# Single-residue variants of a nanobody against nucleotidyltransferase substrate binding protein like protein

The target was nucleotidyltransferase substrate binding protein like protein.

Target sequence: MRDDSLRFQDIQSAIENIEKYSKCTRQEFMQNELLQVWVVHHLQMIGKAARGISSESRERLSSIPWPKIIGLRNILVHHYFSIDPEEIWRVLEMDIPKLKADLEKITASTNGKDK

Starting nanobody, numbered sequentially along the chain: EVQLVESGGGLVQPGGSLRLSCAASGRTDWIIAMAWYRQAPGKGRELVAGIMEIANPEYADSVKGRFTISRDNAKNTLYLQMNSLRPEDTAVYYCAALASDDDYITLDDPEQYNYWGQGTLVTVSS

Folding the sequences together gives this model.
């Protein structure tokens, strides 16, 4: 439990790193192997951090698909040569913004924001 | 909590085509892999084609170039387009799905899948 906030911060940092270089079109992403490797690396970091979050916190935050996030990392590690870059683009476009928004709600809560 | 319902099986002549569908319902956002398996009389279940999340599809050697697996994420439906059908393709076809965080997964191990459909019969006869 005490490590959960560090794991959430690890996820947030990986998302920020992805966003640092991924402000591009789909076509630009598909043509840039270095960017693809950069994004894949940080997706793996997200899954590793998610595995370190307590079951209590994962159950409390059950709208986040924790088994899928962890499972994607396992696929990236063990099936590297069969990864489809178009599917990575879909994760960037659709899943990462949703996860970011969900994590920002957690951070806002813990910072005691005036509302 | 995932339910899988296959459809599209039937009788077809050699050289013909069929399209199988597998509608998924329930907690489908936790699925990381889906596959088609088949079981011919007197044989075990064998992988036909599968998709892991974010990875290219995989195919059994016997169906490469003839079968195409695809997924419609909006409908939570897995498809198998079967072209140039042969009598040896006759089998019960099963849809399978995996929701797991195991360290190692593979499409061709039927024991890894937590969810299975009821099966749909495909008969290819002259």
């Amino acid at each position: 439990m005490r490590d959960d906030s560090l794991r959430f911060q690890d996820i947030q940092s990986a998302i920020e790193n992805i966003e640092k270089y991924s402000k591009c079109t789909r076509q630009e992403f598909m043509q840039n192997e270095l960017l693809q490797v950069w994004v894949v690396h940080h997706l793996q970091m997200i899954g590793k951090a998610a595995r370190g979050i307590s079951s209590e916190s994962r159950e409390r935050l059950s709208s986040i698909p924790w088994p899928k996030i962890i499972g994607l990392r396992n696929i990236l590690v063990h099936h590297y040569f069969s990864i489809d870059p178009e599917e990575i683009w879909r994760v960037l476009e659709m899943d990462i913004p949703k996860l970011k928004a969900d994590l920002e709600k957690i951070t806002a809560s813990t910072n005691g924001k005036d509302k | 909590e995932v339910q899988l319902v296959e459809s599209g099986g039937g009788l077809v002549q050699p050289g013909g085509s069929l399209r199988l569908s597998c509608a998924a319902s329930g907690r489908t956002d936790w699925i990381i892999a889906m596959a088609w398996y088949r079981q011919a009389p007197g044989k075990g279940r064998e992988l036909v084609a599968g998709i892991m999340e974010i990875a290219n599809p995989e195919y059994a050697d016997s169906v490469k170039g003839r079968f195409t697996i695809s997924r419609d994420n909006a409908k939570n439906t897995l498809y198998l387009q079967m072209n140039s059908l042969r009598p040896e393709d006759t089998a019960v076809y099963y849809c399978a799905a995996l929701a797991s965080d195991d360290d190692y997964i593979t499409l061709d191990d039927p024991e890894q899948y937590n969810y299975w459909g009821q099966g749909t019969l495909v008969t290819v006869s002259s």

All structures and binding effects reported here are computed estimates and have not been confirmed by experiment.

## 1. N56R

Introduced into the starting binder, N56R was a predicted improvement for binding. In CDR2, Asn56 had hydrogen-bonded to the backbone of target Ser82 through both its main chain and its side chain. Arg56 kept the main-chain bond, bonded to the backbone of target Ile83 and lay against Asp84. Its longer reach and its positive charge beside an acidic residue may both have helped. This variant became the parent sequence.

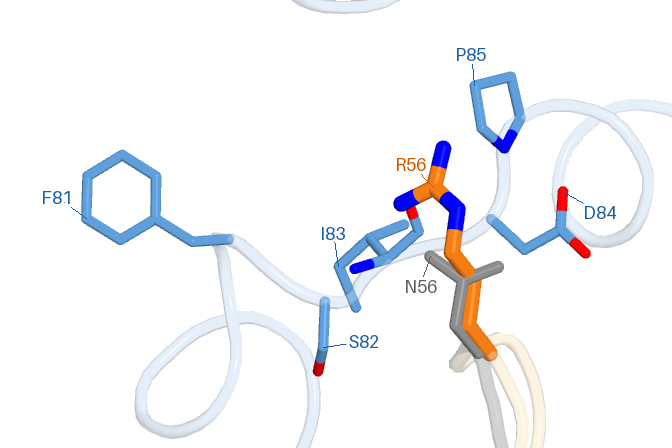
N56R near target residues Phe81 to Pro85, with the old side chain in gray, the new one in orange and the target's residues in blue. Only one of the repeated predictions is pictured each time, with dashes for its possible hydrogen bonds; the text goes by what most predictions agree on, which may be fewer bonds.

## 2. R56L

Against the target, the R56L form was predicted to perform worse than the parent sequence. Leu56 retained the main-chain bond and rested against target Ser82 and Asp84, but its side chain could not hydrogen-bond to Ile83. Nonpolar contact apparently did not replace the polar interactions of arginine, which was kept.

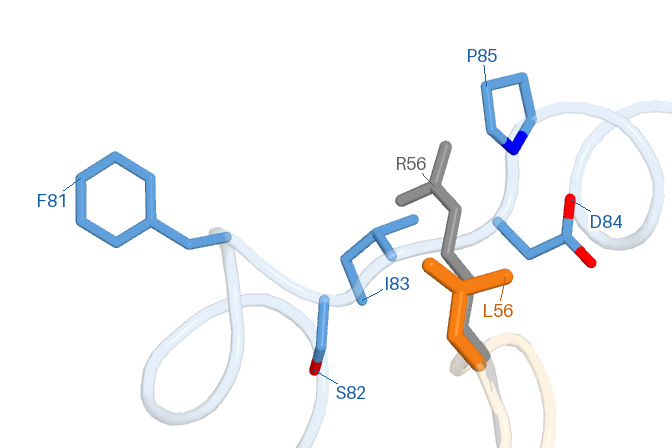
R56L beside target residues Phe81 to Pro85.

## 3. I32E

When I32E was introduced, the computed verdict for binding was severe impairment. Ile32 in CDR1 had covered target Gly71 and Ile75, whereas the variant could not be placed reliably on the target. Burying a carboxylate against this nonpolar helical surface would plausibly be costly. The swap was rejected.

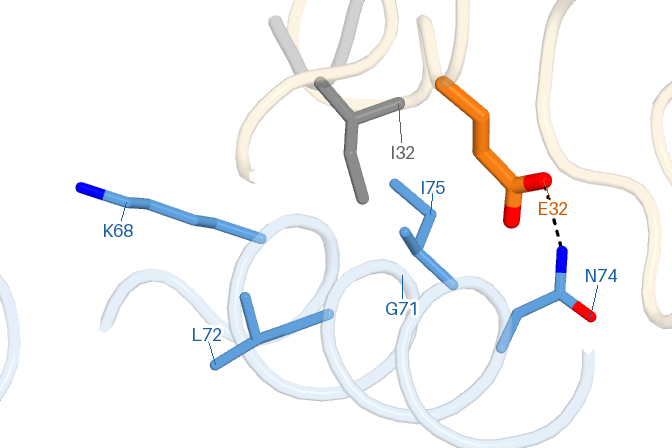
I32E with target Lys68, Gly71, Leu72, Asn74 and Ile75.

## 4. D29E

D29E likely disfavored complex formation, according to the prediction. Asp29 in CDR1 had only grazed target Pro65 and Lys68, and the variant gave no dependable bound structure. Such marginal contacts did not explain the cost of one extra methylene group. Asp29 stayed.

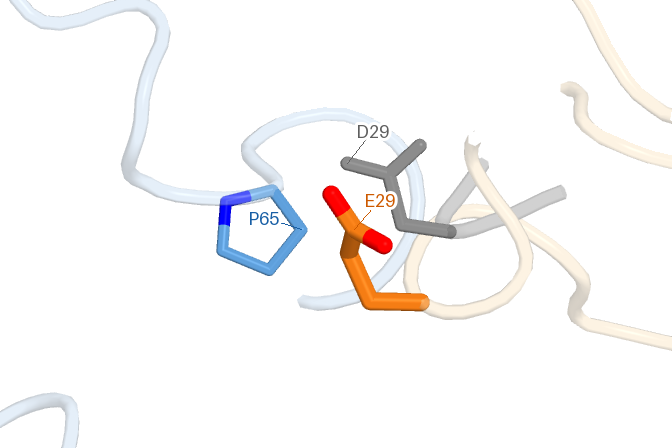
D29E next to target Pro65.

## 5. E53I

Against the parent sequence, the E53I variant won on predicted affinity by a wide margin. Glu53 in CDR2 had formed salt bridges with target Lys68 and Arg90. Ile53 gave up both, remained against Lys68 and added contacts with target Leu72 and Ile75. Covering these hydrophobic residues was probably worth more than the ion pairs, whose attraction is partly offset by the cost of shedding water. The swap was carried forward with N56R.

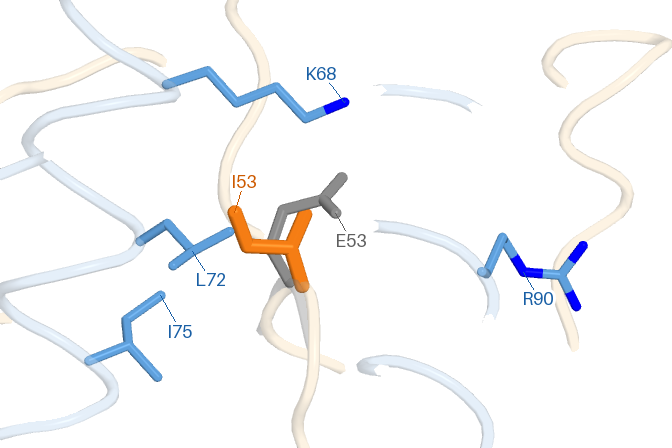
E53I among target Lys68, Leu72, Ile75 and Arg90.

## 6. R27N

With R27N, the modelled binder appeared to hold the target less tightly. Arg27 in CDR1 had donated a hydrogen bond to the backbone of target Ser62. Asn27, presumably too short to span the gap, made no lasting contact, and binder Asp29 also lost its contact with target Pro65. The parent sequence was unchanged.

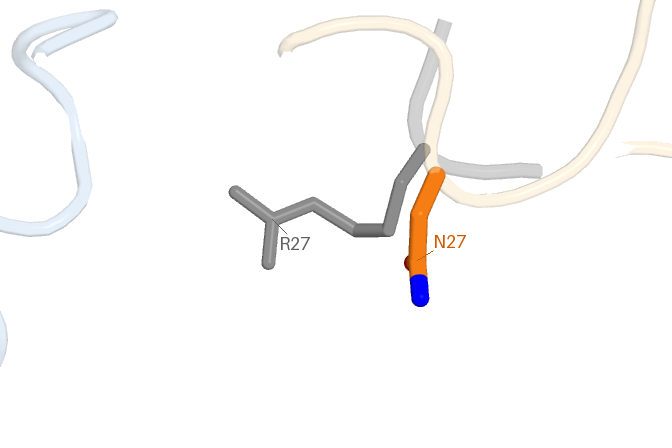
R27N, with the old binder laid onto the new pose and no target residue close enough to be drawn.

## 7. E58F

Introduced into this binder, E58F was a major setback for predicted binding. Glu58 in CDR2 had only brushed target Ser82, and Phe58 found no stable partner. Elsewhere, binder Tyr104 lost contact with target His79. These small changes did not readily account for so large an effect. Glu58 was retained.

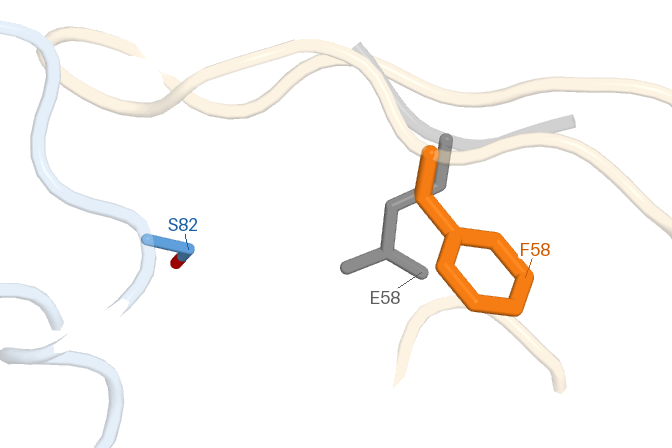
E58F near target Ser82.

## 8. M52Q

Against the target, the M52Q form was computed to perform far worse than the parent sequence. Met52 in CDR2 had nestled against target Ile75 and His79, and no trustworthy binding arrangement emerged for the variant. Glutamine is similar in length, so its polar amide was the likely mismatch with this patch. The swap was discarded.

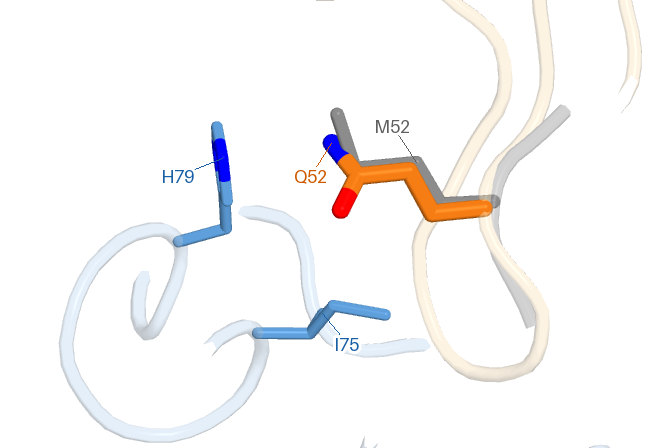
M52Q with target Ile75 and His79.

## 9. I105N

When I105N was introduced, the predicted verdict for binding was impairment. Ile105 in CDR3 had set its side chain against target Ile75 while its backbone bonded to His79. Asn105 preserved only the bond, and binder Asp101 lost its backbone bond to target Asn74. The position seemed to need a hydrophobic partner for target Ile75, and isoleucine was kept.

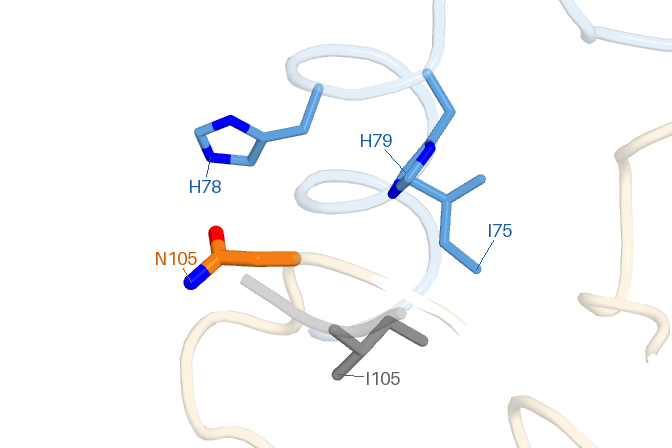
I105N with target Ile75, His78 and His79.

## 10. I32M

I32M was predicted to disfavor complex formation strongly. Met32 touched target Lys68 and Gly71, just as Ile32 did in the current parent sequence, although binder Arg27 lost its bond to target Ser62. The contacts left the size of the penalty unexplained. Together with I32E, the result suggested that the compact, branched shape of isoleucine mattered as well as its hydrophobicity. Ile32 stayed.

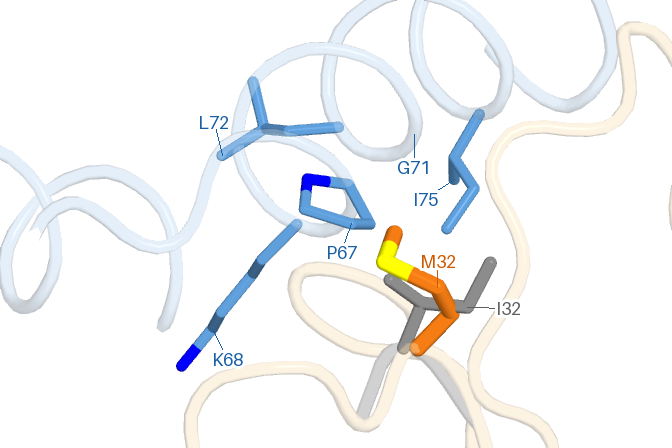
I32M with target Pro67, Lys68, Gly71, Leu72 and Ile75.

## 11. M52W

Against the parent sequence, the M52W variant lost heavily on computed affinity. Trp52 still met target Ile75 and His79, but CDR3 loosened: binder Tyr104 left His79, and binder Ile105 lost both its contact with Ile75 and its bond to His79. The bulky indole probably crowded the loop that shared this surface. Met52 was retained.

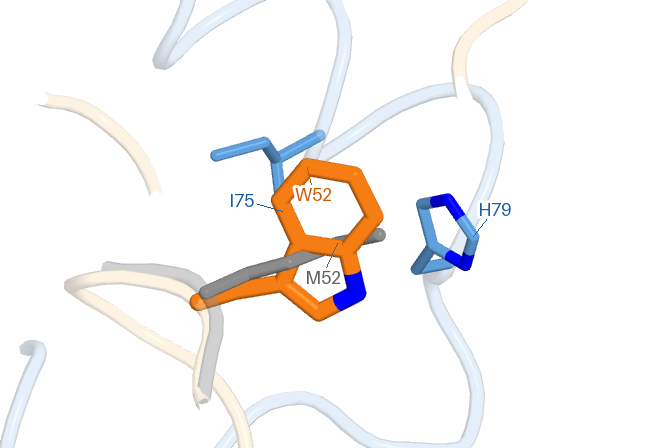
M52W with target Ile75 and His79.

## 12. Y104R

With Y104R, the binder appeared in the prediction to bind less tightly. The ring of Tyr104 in CDR3 had leaned on target His78 and His79, whereas Arg104 only skimmed them. A flat aromatic group may suit this histidine pair better than a flexible, charged chain. The swap was not adopted.

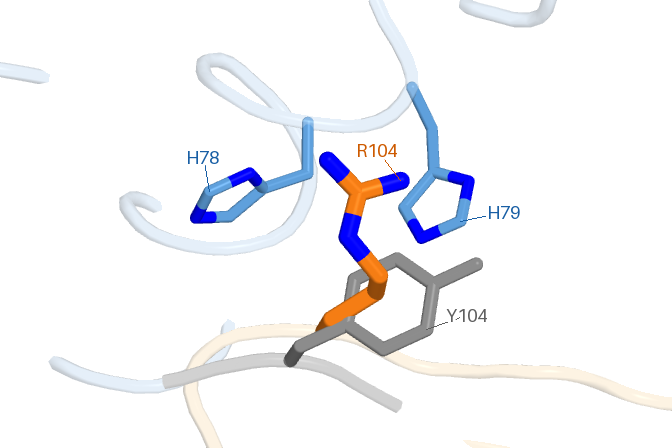
Y104R beside target His78 and His79.

## 13. I105S

Introduced into this binder, I105S was a large predicted setback. Ser105 kept neither the contact with target Ile75 nor the backbone bond to His79, which it scarcely reached, and binder Tyr104 also parted from that histidine. Asparagine had at least preserved the bond, which may explain why the smaller serine cost more. Ile105 again remained.

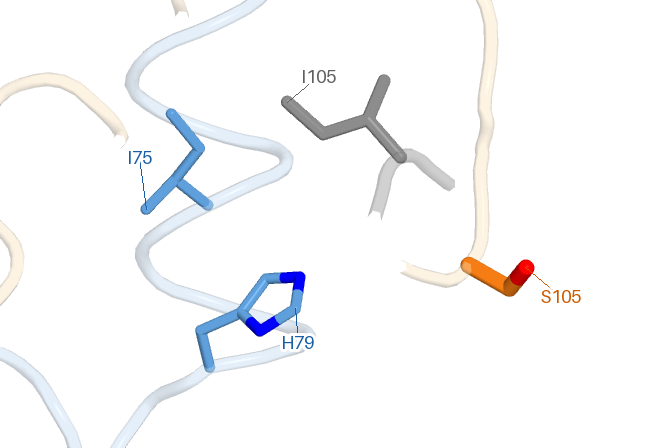
I105S with target Ile75 and His79.

## 14. D103E

Against the target, the D103E form was predicted to perform better than the parent sequence. In that parent, Asp103 of CDR3 had made only a backbone hydrogen bond to target His78. Glu103 formed salt bridges with target Arg51 and Arg73, and both bonded to and lay against His78. The extra methylene probably brought the charge within reach of both arginines, outweighing a lost contact between binder Tyr104 and target His79. The swap joined the parent sequence.

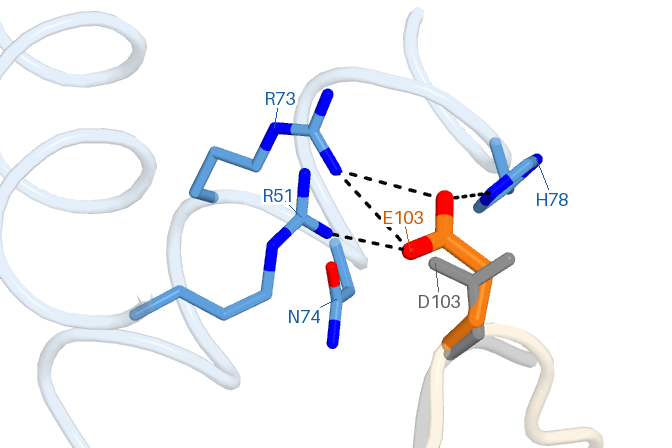
D103E with target Arg51, Arg73, Asn74 and His78.

## 15. I54V

When I54V was introduced, the computed verdict for binding was essentially no change. Ile54 in CDR2 had sat among target Leu72, Ile75, Leu76, Ile83, Glu87 and Ile88. Val54 kept Leu72, Glu87 and Ile88, along with the main-chain bond to target Asp84. That bond and a smaller branched side chain apparently sufficed, but without a gain Ile54 was left in place.

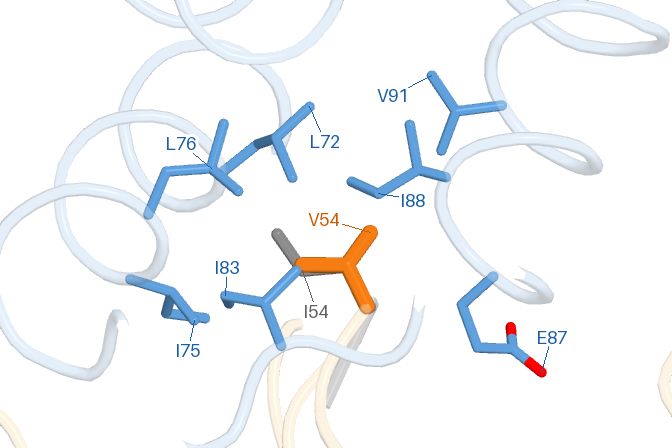
I54V among target Leu72, Ile75, Leu76, Ile83, Glu87, Ile88 and Val91.

## 16. R27S

R27S likely disfavored formation of the modelled complex. Ser27 lost the bond to the backbone of target Ser62 and made no persistent contact in return, while binder Ile32 came away from target Gly71. As with asparagine, a short polar residue seemed unable to match the reach of arginine. Arg27 was kept.

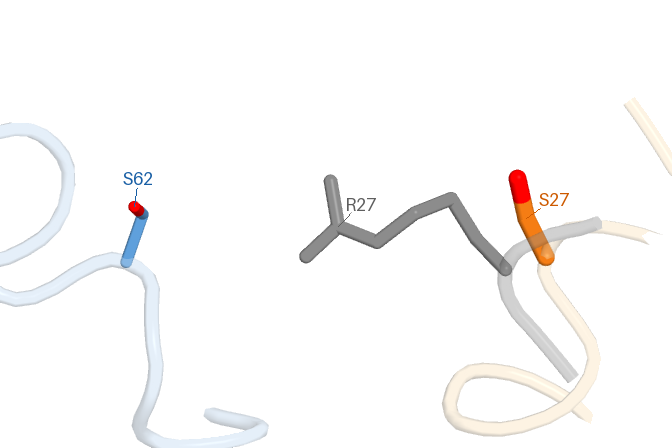
R27S near target Ser62.

## 17. W30L

Against the parent sequence, the W30L variant roughly tied on predicted affinity. Trp30 in CDR1 had spanned target Pro65 and Pro67, while Leu30 covered only Pro65. Binder Asp101 picked up a contact with Pro67, perhaps compensating, although binder Ile32 lost its contact with target Gly71. The swap was not carried forward.

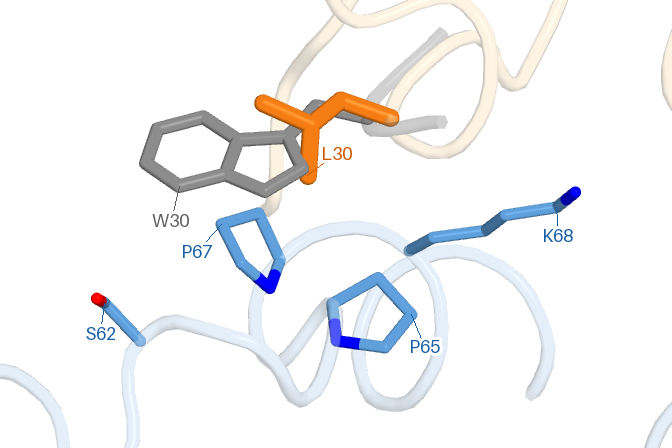
W30L with target Ser62, Pro65, Pro67 and Lys68.

## Final design and target preferences

The best design combined N56R, E53I and D103E. It was predicted to bind far better than the starting nanobody, and its interface was modelled with confidence.

Final sequence: EVQLVESGGGLVQPGGSLRLSCAASGRTDWIIAMAWYRQAPGKGRELVAGIMIIARPEYADSVKGRFTISRDNAKNTLYLQMNSLRPEDTAVYYCAALASDDEYITLDDPEQYNYWGQGTLVTVSS

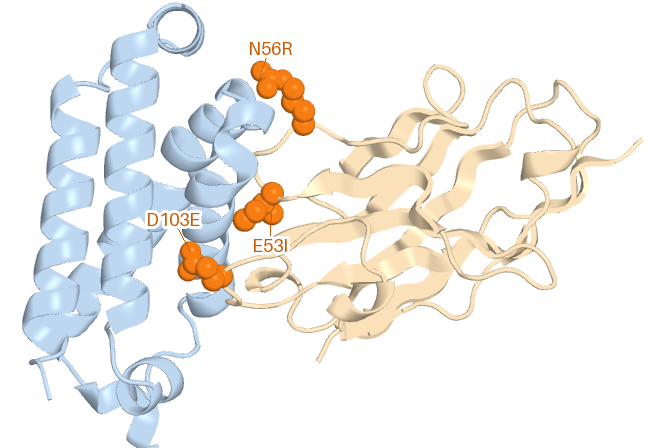
The whole final complex, with the target in pale blue, the binder in pale orange and the side chains changed by E53I, N56R and D103E as orange spheres.

The predictions favored well-fitted hydrophobic cover for the target's helical surface from Lys68 to His79, particularly around Ile75. Binder Ile32, Met52, Ile53 and Ile105 supplied it, with isoleucine at position 53 much preferred even to a glutamate that made two salt bridges. Binder positions 30 and 54 were more forgiving, each tolerating the one smaller hydrophobic residue tried.

Around this core, the predictions favored long polar side chains: binder Arg27 and Arg56 to reach the target's loop backbone at Ser62 and Ile83, and binder Glu103 to pair with target Arg51 and Arg73. An aromatic ring at binder position 104 suited target His78 better than arginine did.

The changes to avoid, on these estimates, were polar or charged residues in the core, longer or bulkier hydrophobic ones such as binder Met32 and Trp52, and shorter replacements for the two binder arginines. Binder Asp29 and Glu58 were also better left as they were, showing that a residue with little target contact was not necessarily free to change.